Researcher: How does a binder grip exposed hydrophobic side chains when acidic ones lie right beside them? That is the problem at this site on the ATP synthase epsilon chain from Rhodobacterales.

The target sequence is: MADMMQFDLVSPERKLASGQVRAVQIPGADGDLTAMPEHAATITTLRPGVLTSEGPEGETRFVVTGGFAEITPQGTSVLAERAFPADAEGRAALDVILQEMRSKAANNSGPDKDALDKAADDLERAIASIS

The starting minibinder is: NKKKNKKKKKLIKEIIKILKEMKKAVSDHKDVKHFTEQALEAAELLLKGEAKKEIGEIYFRVLKTLVKQKIKDKKERKEVLKMIKEAVKILKKI

This is the structural model for those sequences.
């Protein structure tokens, strides 16, 4: 039974993480899940939230705004719309994104506004978790 | 490096064209369409020199898996996978 798996976190412009991990906690749109070695293959969509990798040197946290996660027995690839380390620079960038989401929601109505408001609430909660 | 950079940009524009055609072809498959839009964004950033080839490789690998999973019609699936294969061949030249 494998102890570790490959983890990649990418956004369209860069790769934020690449390495061996024991687990990845993923904010799935249909519910949070933990990817581990030998996990059955699946693809899930992401909601705004905290993505946590658990490697040999401890836990590393990121905030993602959406995207997809591909989970396979050999590893997990998270393809985020936007992603940042959960630190001070990440918080600053995420605050700008949150304002953009709130502004977009304010310019919409009905189900589209509801979806944008929910995503913004999730992102705000994730940002609040950054120490 | 101007001549090499110009060839590289031409190849990336070919990939972008394929992704735009693919986006239209998969319009009835919401998740595939959405992921194709993300891949297209990555390709546009690659064209601007603001992203790396390796990101595109990951996007196409995952896109292939998603197409196999989500597109049930055999003929449609084969056509879309052919587009992905063509784009990957071009990406390898970069």
């Amino acid at each position: 039974m494998a102890d570790m798996m490959q983890f990649d976190l990418v956004s369209p412009e860069r790769k934020l993480a690449s390495g061996q991990v024991r687990a990845v906690q993923i904010p799935g749109a249909d519910g949070d899940l933990t990817a581990m070695p030998e996990h059955a293959a699946t693809i899930t969509t992401l909601r705004p939230g905290v993505l946590t990798s658990e490697g040999p040197e401890g836990e590393t946290r990121f905030v993602v705004t959406g995207g997809f996660a591909e989970i396979t027995p050999q590893g997990t690839s998270v393809l985020a719309e936007r992603a940042f380390p959960a630190d001070a620079e990440g918080r600053a960038a995420l605050d700008v994104i949150l304002q953009e989401m709130r502004s977009k929601a304010a310019n919409n109505s009905g189900p589209d506004k509801d979806a944008l408001d929910k995503a913004a609430d999730d992102l705000e909660r994730a940002i609040a978790s950054i120490s | 490096n101007k001549k090499k950079n110009k060839k590289k940009k031409k190849l990336i524009k070919e990939i972008i064209k394929i992704l735009k055609e693919m986006k239209k072809a998969v319009s009835d498959h919401k998740d595939v369409k959405h992921f194709t839009e993300q891949a297209l964004e990555a390709a546009e950033l690659l064209l601007k020199g603001e992203a790396k080839k390796e990101i595109g490789e990951i996007y196409f690998r995952v896109l292939k898996t998603l197409v196999k999973q989500k597109i049930k019609d055999k003929k449609e699936r084969k056509e879309v996978l052919k587009m992905i294969k063509e784009a990957v061949k071009i990406l390898k030249k970069i």

Modeller: The binder lays its second and third helices across the target's strands and loops, meeting nonpolar P12, I43, F68 and L79 among acidic E13, E70 and E81. Every structure and binding outcome here is predicted from a model of the interface, not measured. Each mutant is built on the best design so far and compared with it.

Researcher: What does Q69M do, in the binder's third helix?

Modeller: It is predicted to destabilize the complex severely, so glutamine stays. Q69 only grazes the target's T42 and I43, yet with methionine the binder cannot be placed reliably. Such faint contacts don't explain so large a loss.

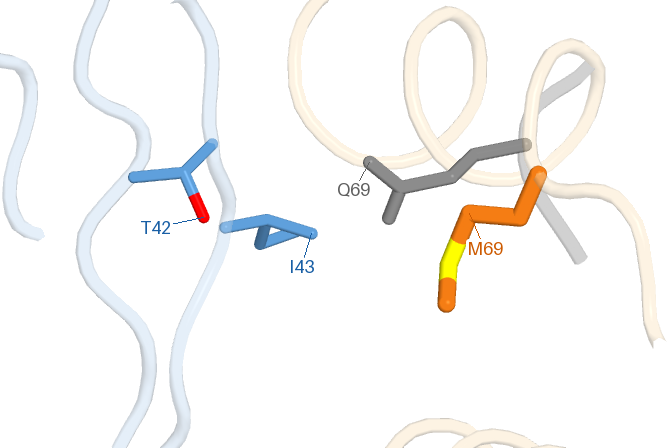
Q69M beside target T42 and I43, with the old side chain gray, the new one orange and target residues blue. The close-ups each come from a single predicted structure, whose polar contacts are dashed; the text goes by what most predictions agree on, which may be fewer bonds.

Researcher: And L45H, in the second helix?

Modeller: The modelled interaction gets much weaker, and the mutation is dropped. Leucine rests against the target's loop residues P12 and E13, while the mutant has no dependable bound arrangement. Histidine is flatter and more polar, but there are no new contacts to show why it fares badly in this design.

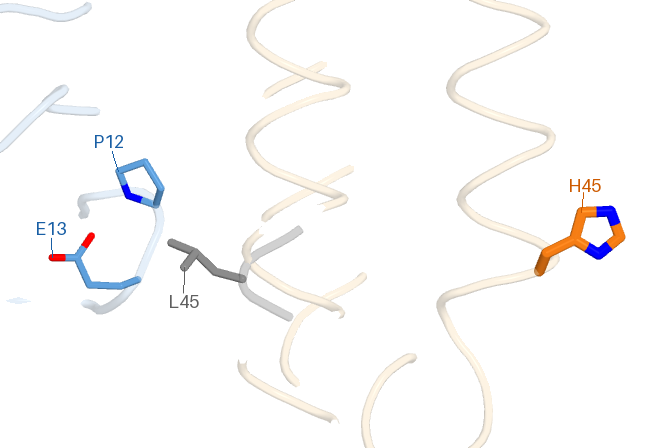
L45H laid onto the earlier design's pose, with target P12 and E13.

Researcher: What about A51I, in the loop between those helices?

Modeller: The predicted interaction weakens, so alanine remains. Both side chains touch target E13, but binder I58 loses contact with target V10. The bulkier branched residue may nudge the neighbouring helix.

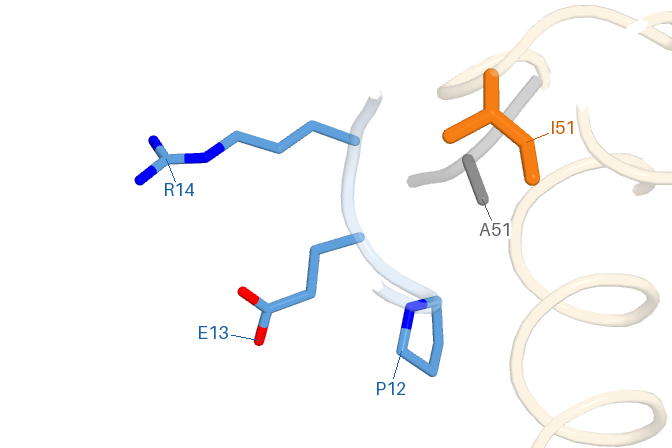
A51I with target P12, E13 and R14.

Researcher: How does T65A fare in the third helix?

Modeller: It is predicted to stabilize the complex and is carried forward. Threonine touches target I43 and hydrogen-bonds to E70, whereas alanine hardly reaches either. Meanwhile, binder Q69 gains a hydrogen bond to the I43 backbone. A small, helix-favoring residue may let this segment settle better, outweighing the lost contacts.

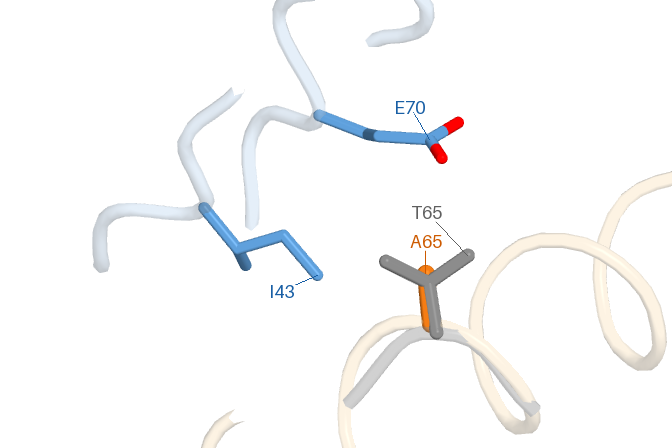
T65A with target I43 and E70.

Researcher: What happens with Q69G?

Modeller: The modelled interaction becomes far weaker, and Q69 is retained. Glycine removes the side chain bonded to target I43's backbone, and no reliable placement emerges. It may also loosen the helix, although that would not account for the loss with methionine.

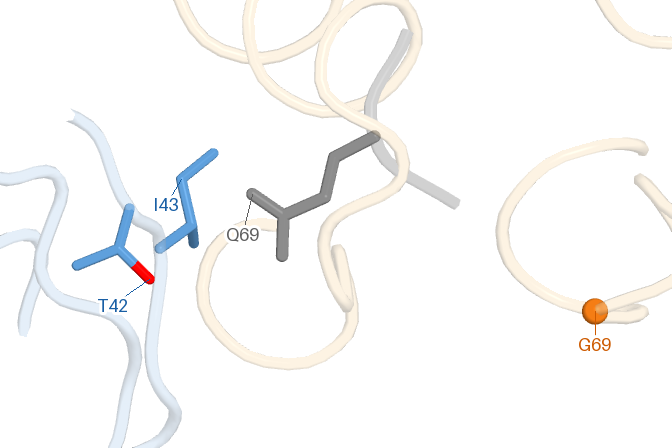
Q69G superimposed on the earlier design's pose, near target T42 and I43.

Researcher: And Q38D, in the second helix?

Modeller: Strong destabilization is predicted, so it is rejected. Glutamine lies against target E81, and aspartate puts a negative charge beside that same carboxylate, making repulsion a likely contributor. Binder L66 gains contact with target F68, but Q69's bond to the target backbone disappears.

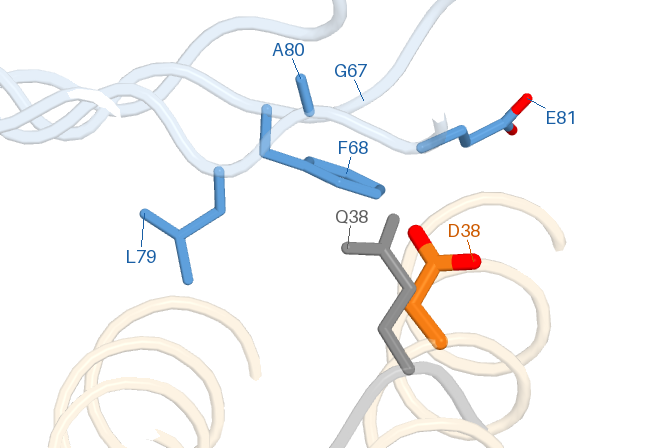
Q38D with target G67, F68, L79, A80 and E81.

Researcher: What does L66R do in the third helix?

Modeller: It greatly weakens the modelled interaction, and leucine stays. Leucine contacts target I43; arginine reaches both I43 and F68, but the binder shifts. Despite new contacts, including a salt bridge from binder K72 to target D30, binder H34 and F35 leave F68, and H34 loses its hydrogen bond to target E81. This hydrophobic patch probably accommodates a charged group poorly.

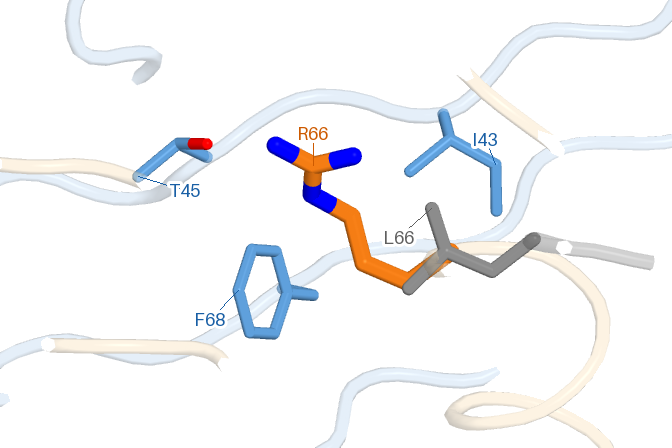
L66R with target I43, T45 and F68.

Researcher: How about H34R, in the second helix?

Modeller: The modelled interaction gets stronger, so H34R joins T65A. Histidine touches target F68 and hydrogen-bonds to E81, while arginine forms a salt bridge with E81. Elsewhere, binder L66 gains target F68 and binder I55 loses target P12. Pairing a long, positive side chain with the acid plausibly supplies the benefit.

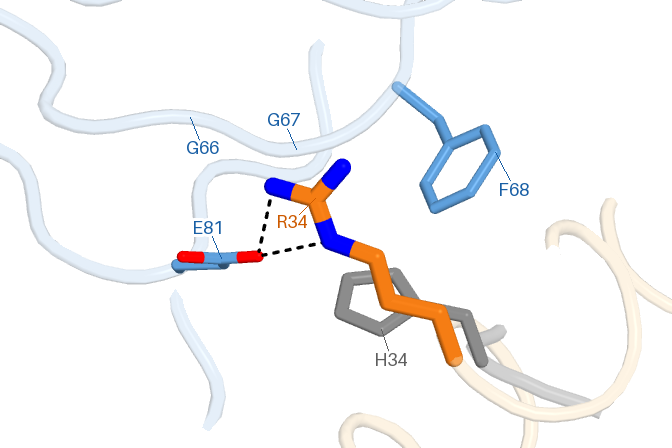
H34R with target G66, G67, F68 and E81.

Researcher: What comes of V62I, in the third helix?

Modeller: It is predicted to destabilize the complex and is set aside. Either residue contacts target E70 and L79. Binder I55 picks up target V10, P12 and K15, but Q69 loses its bond to the target backbone. The extra carbon may disturb an already close fit.

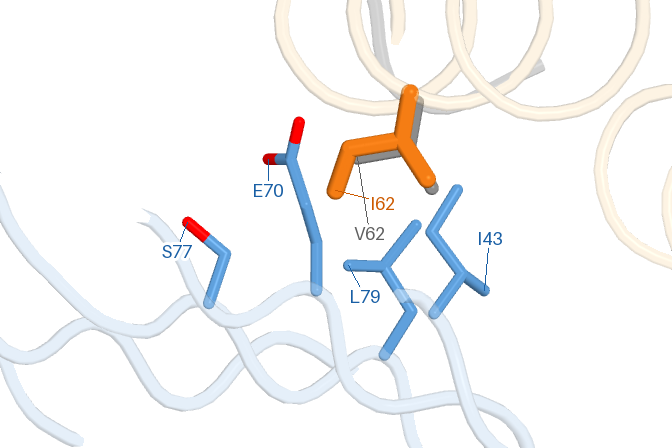
V62I with target I43, E70, S77 and L79.

Researcher: And next door, R61K?

Modeller: The computed interaction gets weaker, so arginine is kept. Lysine preserves both the salt bridge to target E70 and the hydrogen bond to S77. Binder I58 gains target D8, while Q69 again loses its backbone partner. Arginine's broad, planar tip may serve E70 and S77 with better geometry than lysine's amine.

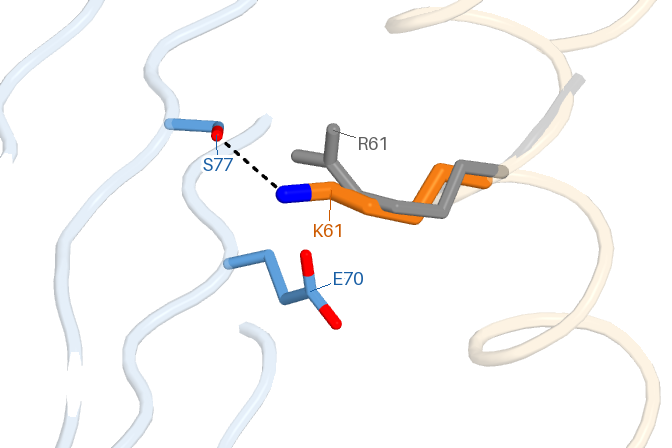
R61K with target E70 and S77.

Researcher: What is the prediction for L45R?

Modeller: A weaker modelled interaction, and the mutation is not kept. Like leucine, arginine touches target P12, and it forms a salt bridge with E13, but it also approaches the target's positive R82. Binder A51, K52 and I55 gain contacts around target S11 and P12, while binder D31, E41 and I58 lose others. Repulsion and rearrangement may outweigh the new charge pair.

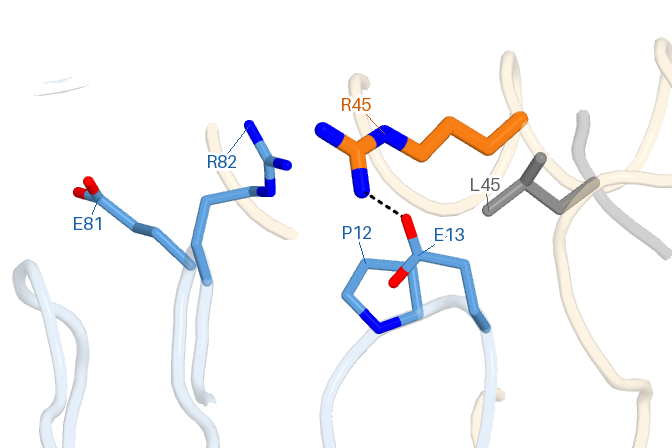
L45R with target P12, E13, E81 and R82.

Researcher: How does Q38Y compare with the best design so far?

Modeller: It is expected to destabilize the complex, so glutamine stays. Here Q38 touches target E81 and hydrogen-bonds to the backbone of L79 and A80. Tyrosine gives up those bonds and lies against G67, F68 and E81. Its rigid ring apparently fits too poorly to repay that loss.

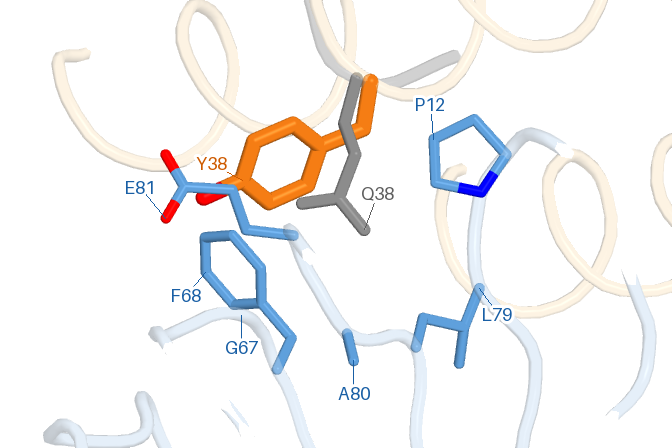
Q38Y with target residues including G67, F68, L79, A80 and E81.

Researcher: What does L45H do in the design carrying H34R/T65A?

Modeller: This time the modelled interaction gets stronger, and histidine is adopted. It touches target P12 and E13 just as leucine does, so the contacts explain neither the gain nor the reversal. The same mutation can evidently depend on the rest of the binder, though the roles of H34R and T65A cannot be separated here.

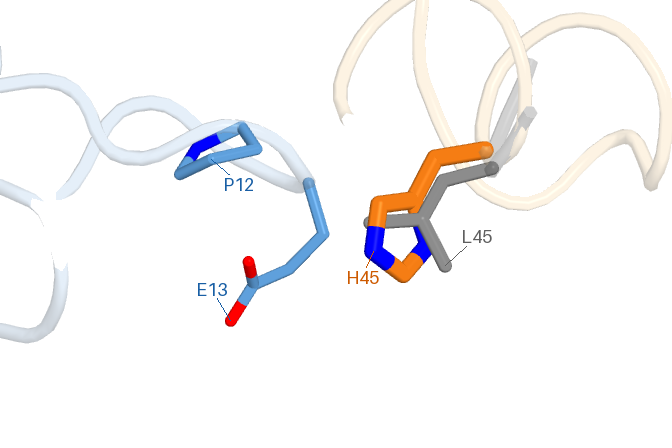
L45H with target P12 and E13.

Researcher: And F35L, in the second helix?

Modeller: Stabilization is predicted, making this the best design so far. Phenylalanine contacts target F68 and L79, whereas leucine keeps only F68. Binder I58 gains target D8 and binder Y59 gains target V10, so the smaller residue may let the helices seat differently. Q69's bond to target I43 is lost too, suggesting that this bond alone doesn't decide outcomes.

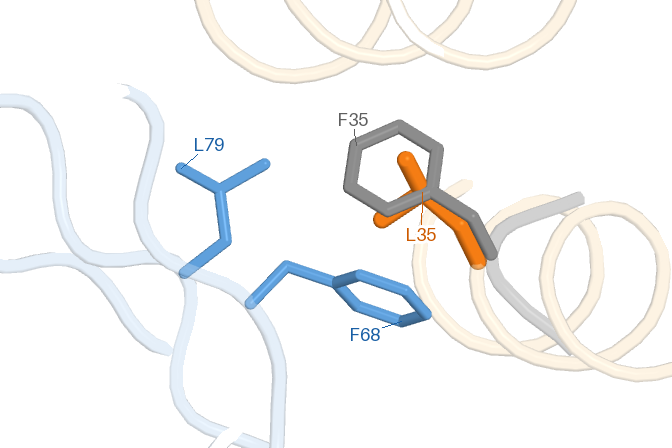
F35L with target F68 and L79.

Researcher: What about V62I on this background?

Modeller: Again the predicted interaction weakens, and valine remains. Isoleucine keeps the contacts with target E70 and L79, but binder Q38 loses its bond to the L79 backbone, and binder I58 leaves target D8 and L79. Both V62I mutants suggest there is little spare room here.

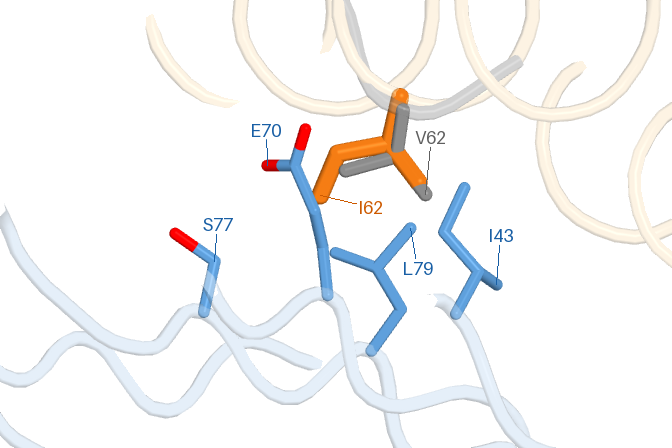
V62I beside target I43, E70, S77 and L79.

Researcher: What does A42T do in the second helix?

Modeller: It is predicted to destabilize the complex greatly and is discarded. Alanine sits against target P12, and with threonine no trustworthy bound structure emerges. A branched, polar side chain probably cannot fit where a methyl group meets the proline ring.

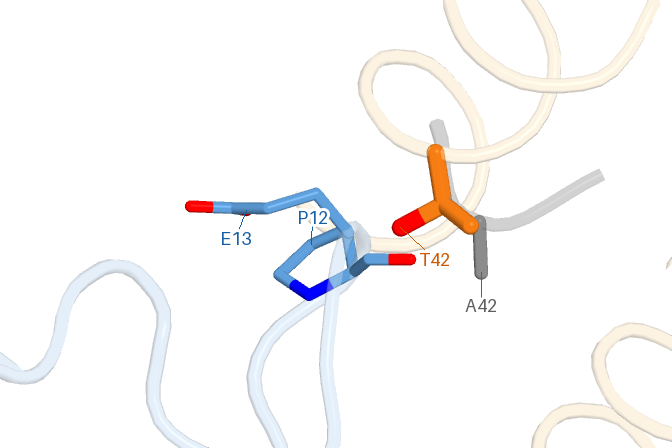
A42T laid onto the earlier design's pose, with target P12 and E13.

Researcher: And L66Q?

Modeller: The modelled interaction gets far weaker, so L66 stays. Leucine now spans target I43 and F68, while the glutamine mutant cannot be positioned with confidence. Together with L66R, this suggests that the patch needs a nonpolar partner.

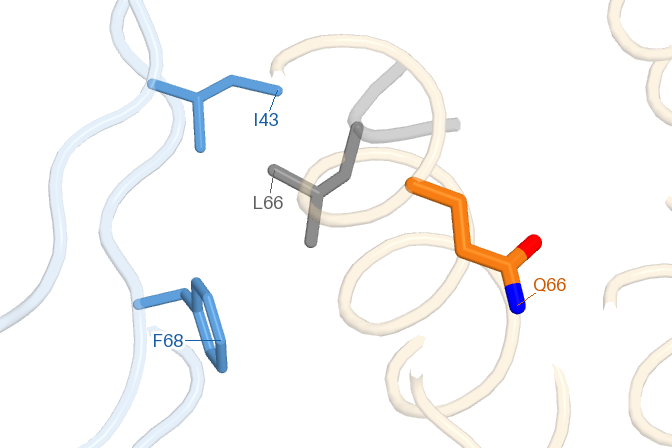
L66Q superimposed on the earlier design's pose, with target I43 and F68.

Researcher: How does Q38M fare?

Modeller: The predicted interaction is essentially unchanged, and glutamine is retained. Q38 hydrogen-bonds to target L79's backbone and touches E81; methionine instead lies along G67, F68, L79, A80 and E81. Its flexible chain may recover through packing what it loses in hydrogen bonding.

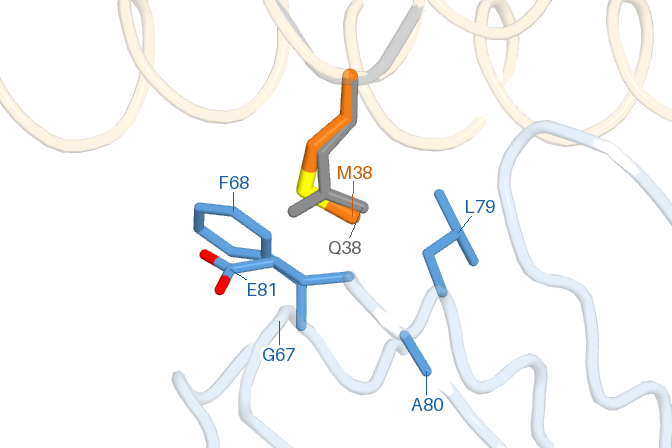
Q38M with target G67, F68, L79, A80 and E81.

Researcher: Which design comes out best overall?

Modeller: The one carrying H34R/F35L/L45H/T65A. Its modelled interaction is much stronger than the starting design's, and its interface is predicted with confidence.

Its sequence is: NKKKNKKKKKLIKEIIKILKEMKKAVSDHKDVKRLTEQALEAAEHLLKGEAKKEIGEIYFRVLKALVKQKIKDKKERKEVLKMIKEAVKILKKI

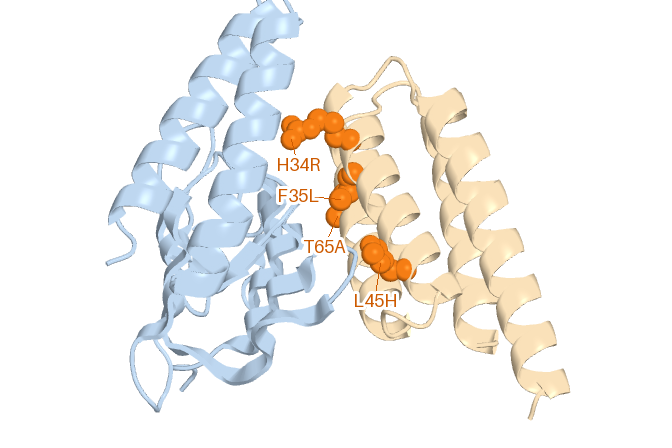
The whole final complex, with the target pale blue, the binder pale orange and side chains that differ from the start as orange spheres.

Researcher: So what does this target want from a binder?

Modeller: The predictions favor a closely fitted nonpolar core: binder L35 and L66 against target F68, L66 also against I43, V62 against L79, and small A42 against P12. Binder I58 and Y59 cover target V10 and L79, though neither is varied here. Alanine is preferred over the larger alternatives at binder positions 51 and 65.

Around that core, they favor arginines at binder positions 34 and 61, paired with target E81 and E70 respectively. Binder position 38 suits a flexible, neutral glutamine or methionine. Histidine at 45 is favored in the design with H34R/T65A but not in the starting one, and glutamine is preferred at 69 for reasons its contacts leave unclear.

They disfavor extra bulk at binder positions 42, 51 and 62, polar or charged residues at 66, aspartate or tyrosine at 38, and arginine at 45, near target R82. Added contacts alone are a poor guide, because the predicted outcome seems to depend on how both helices sit after the mutation.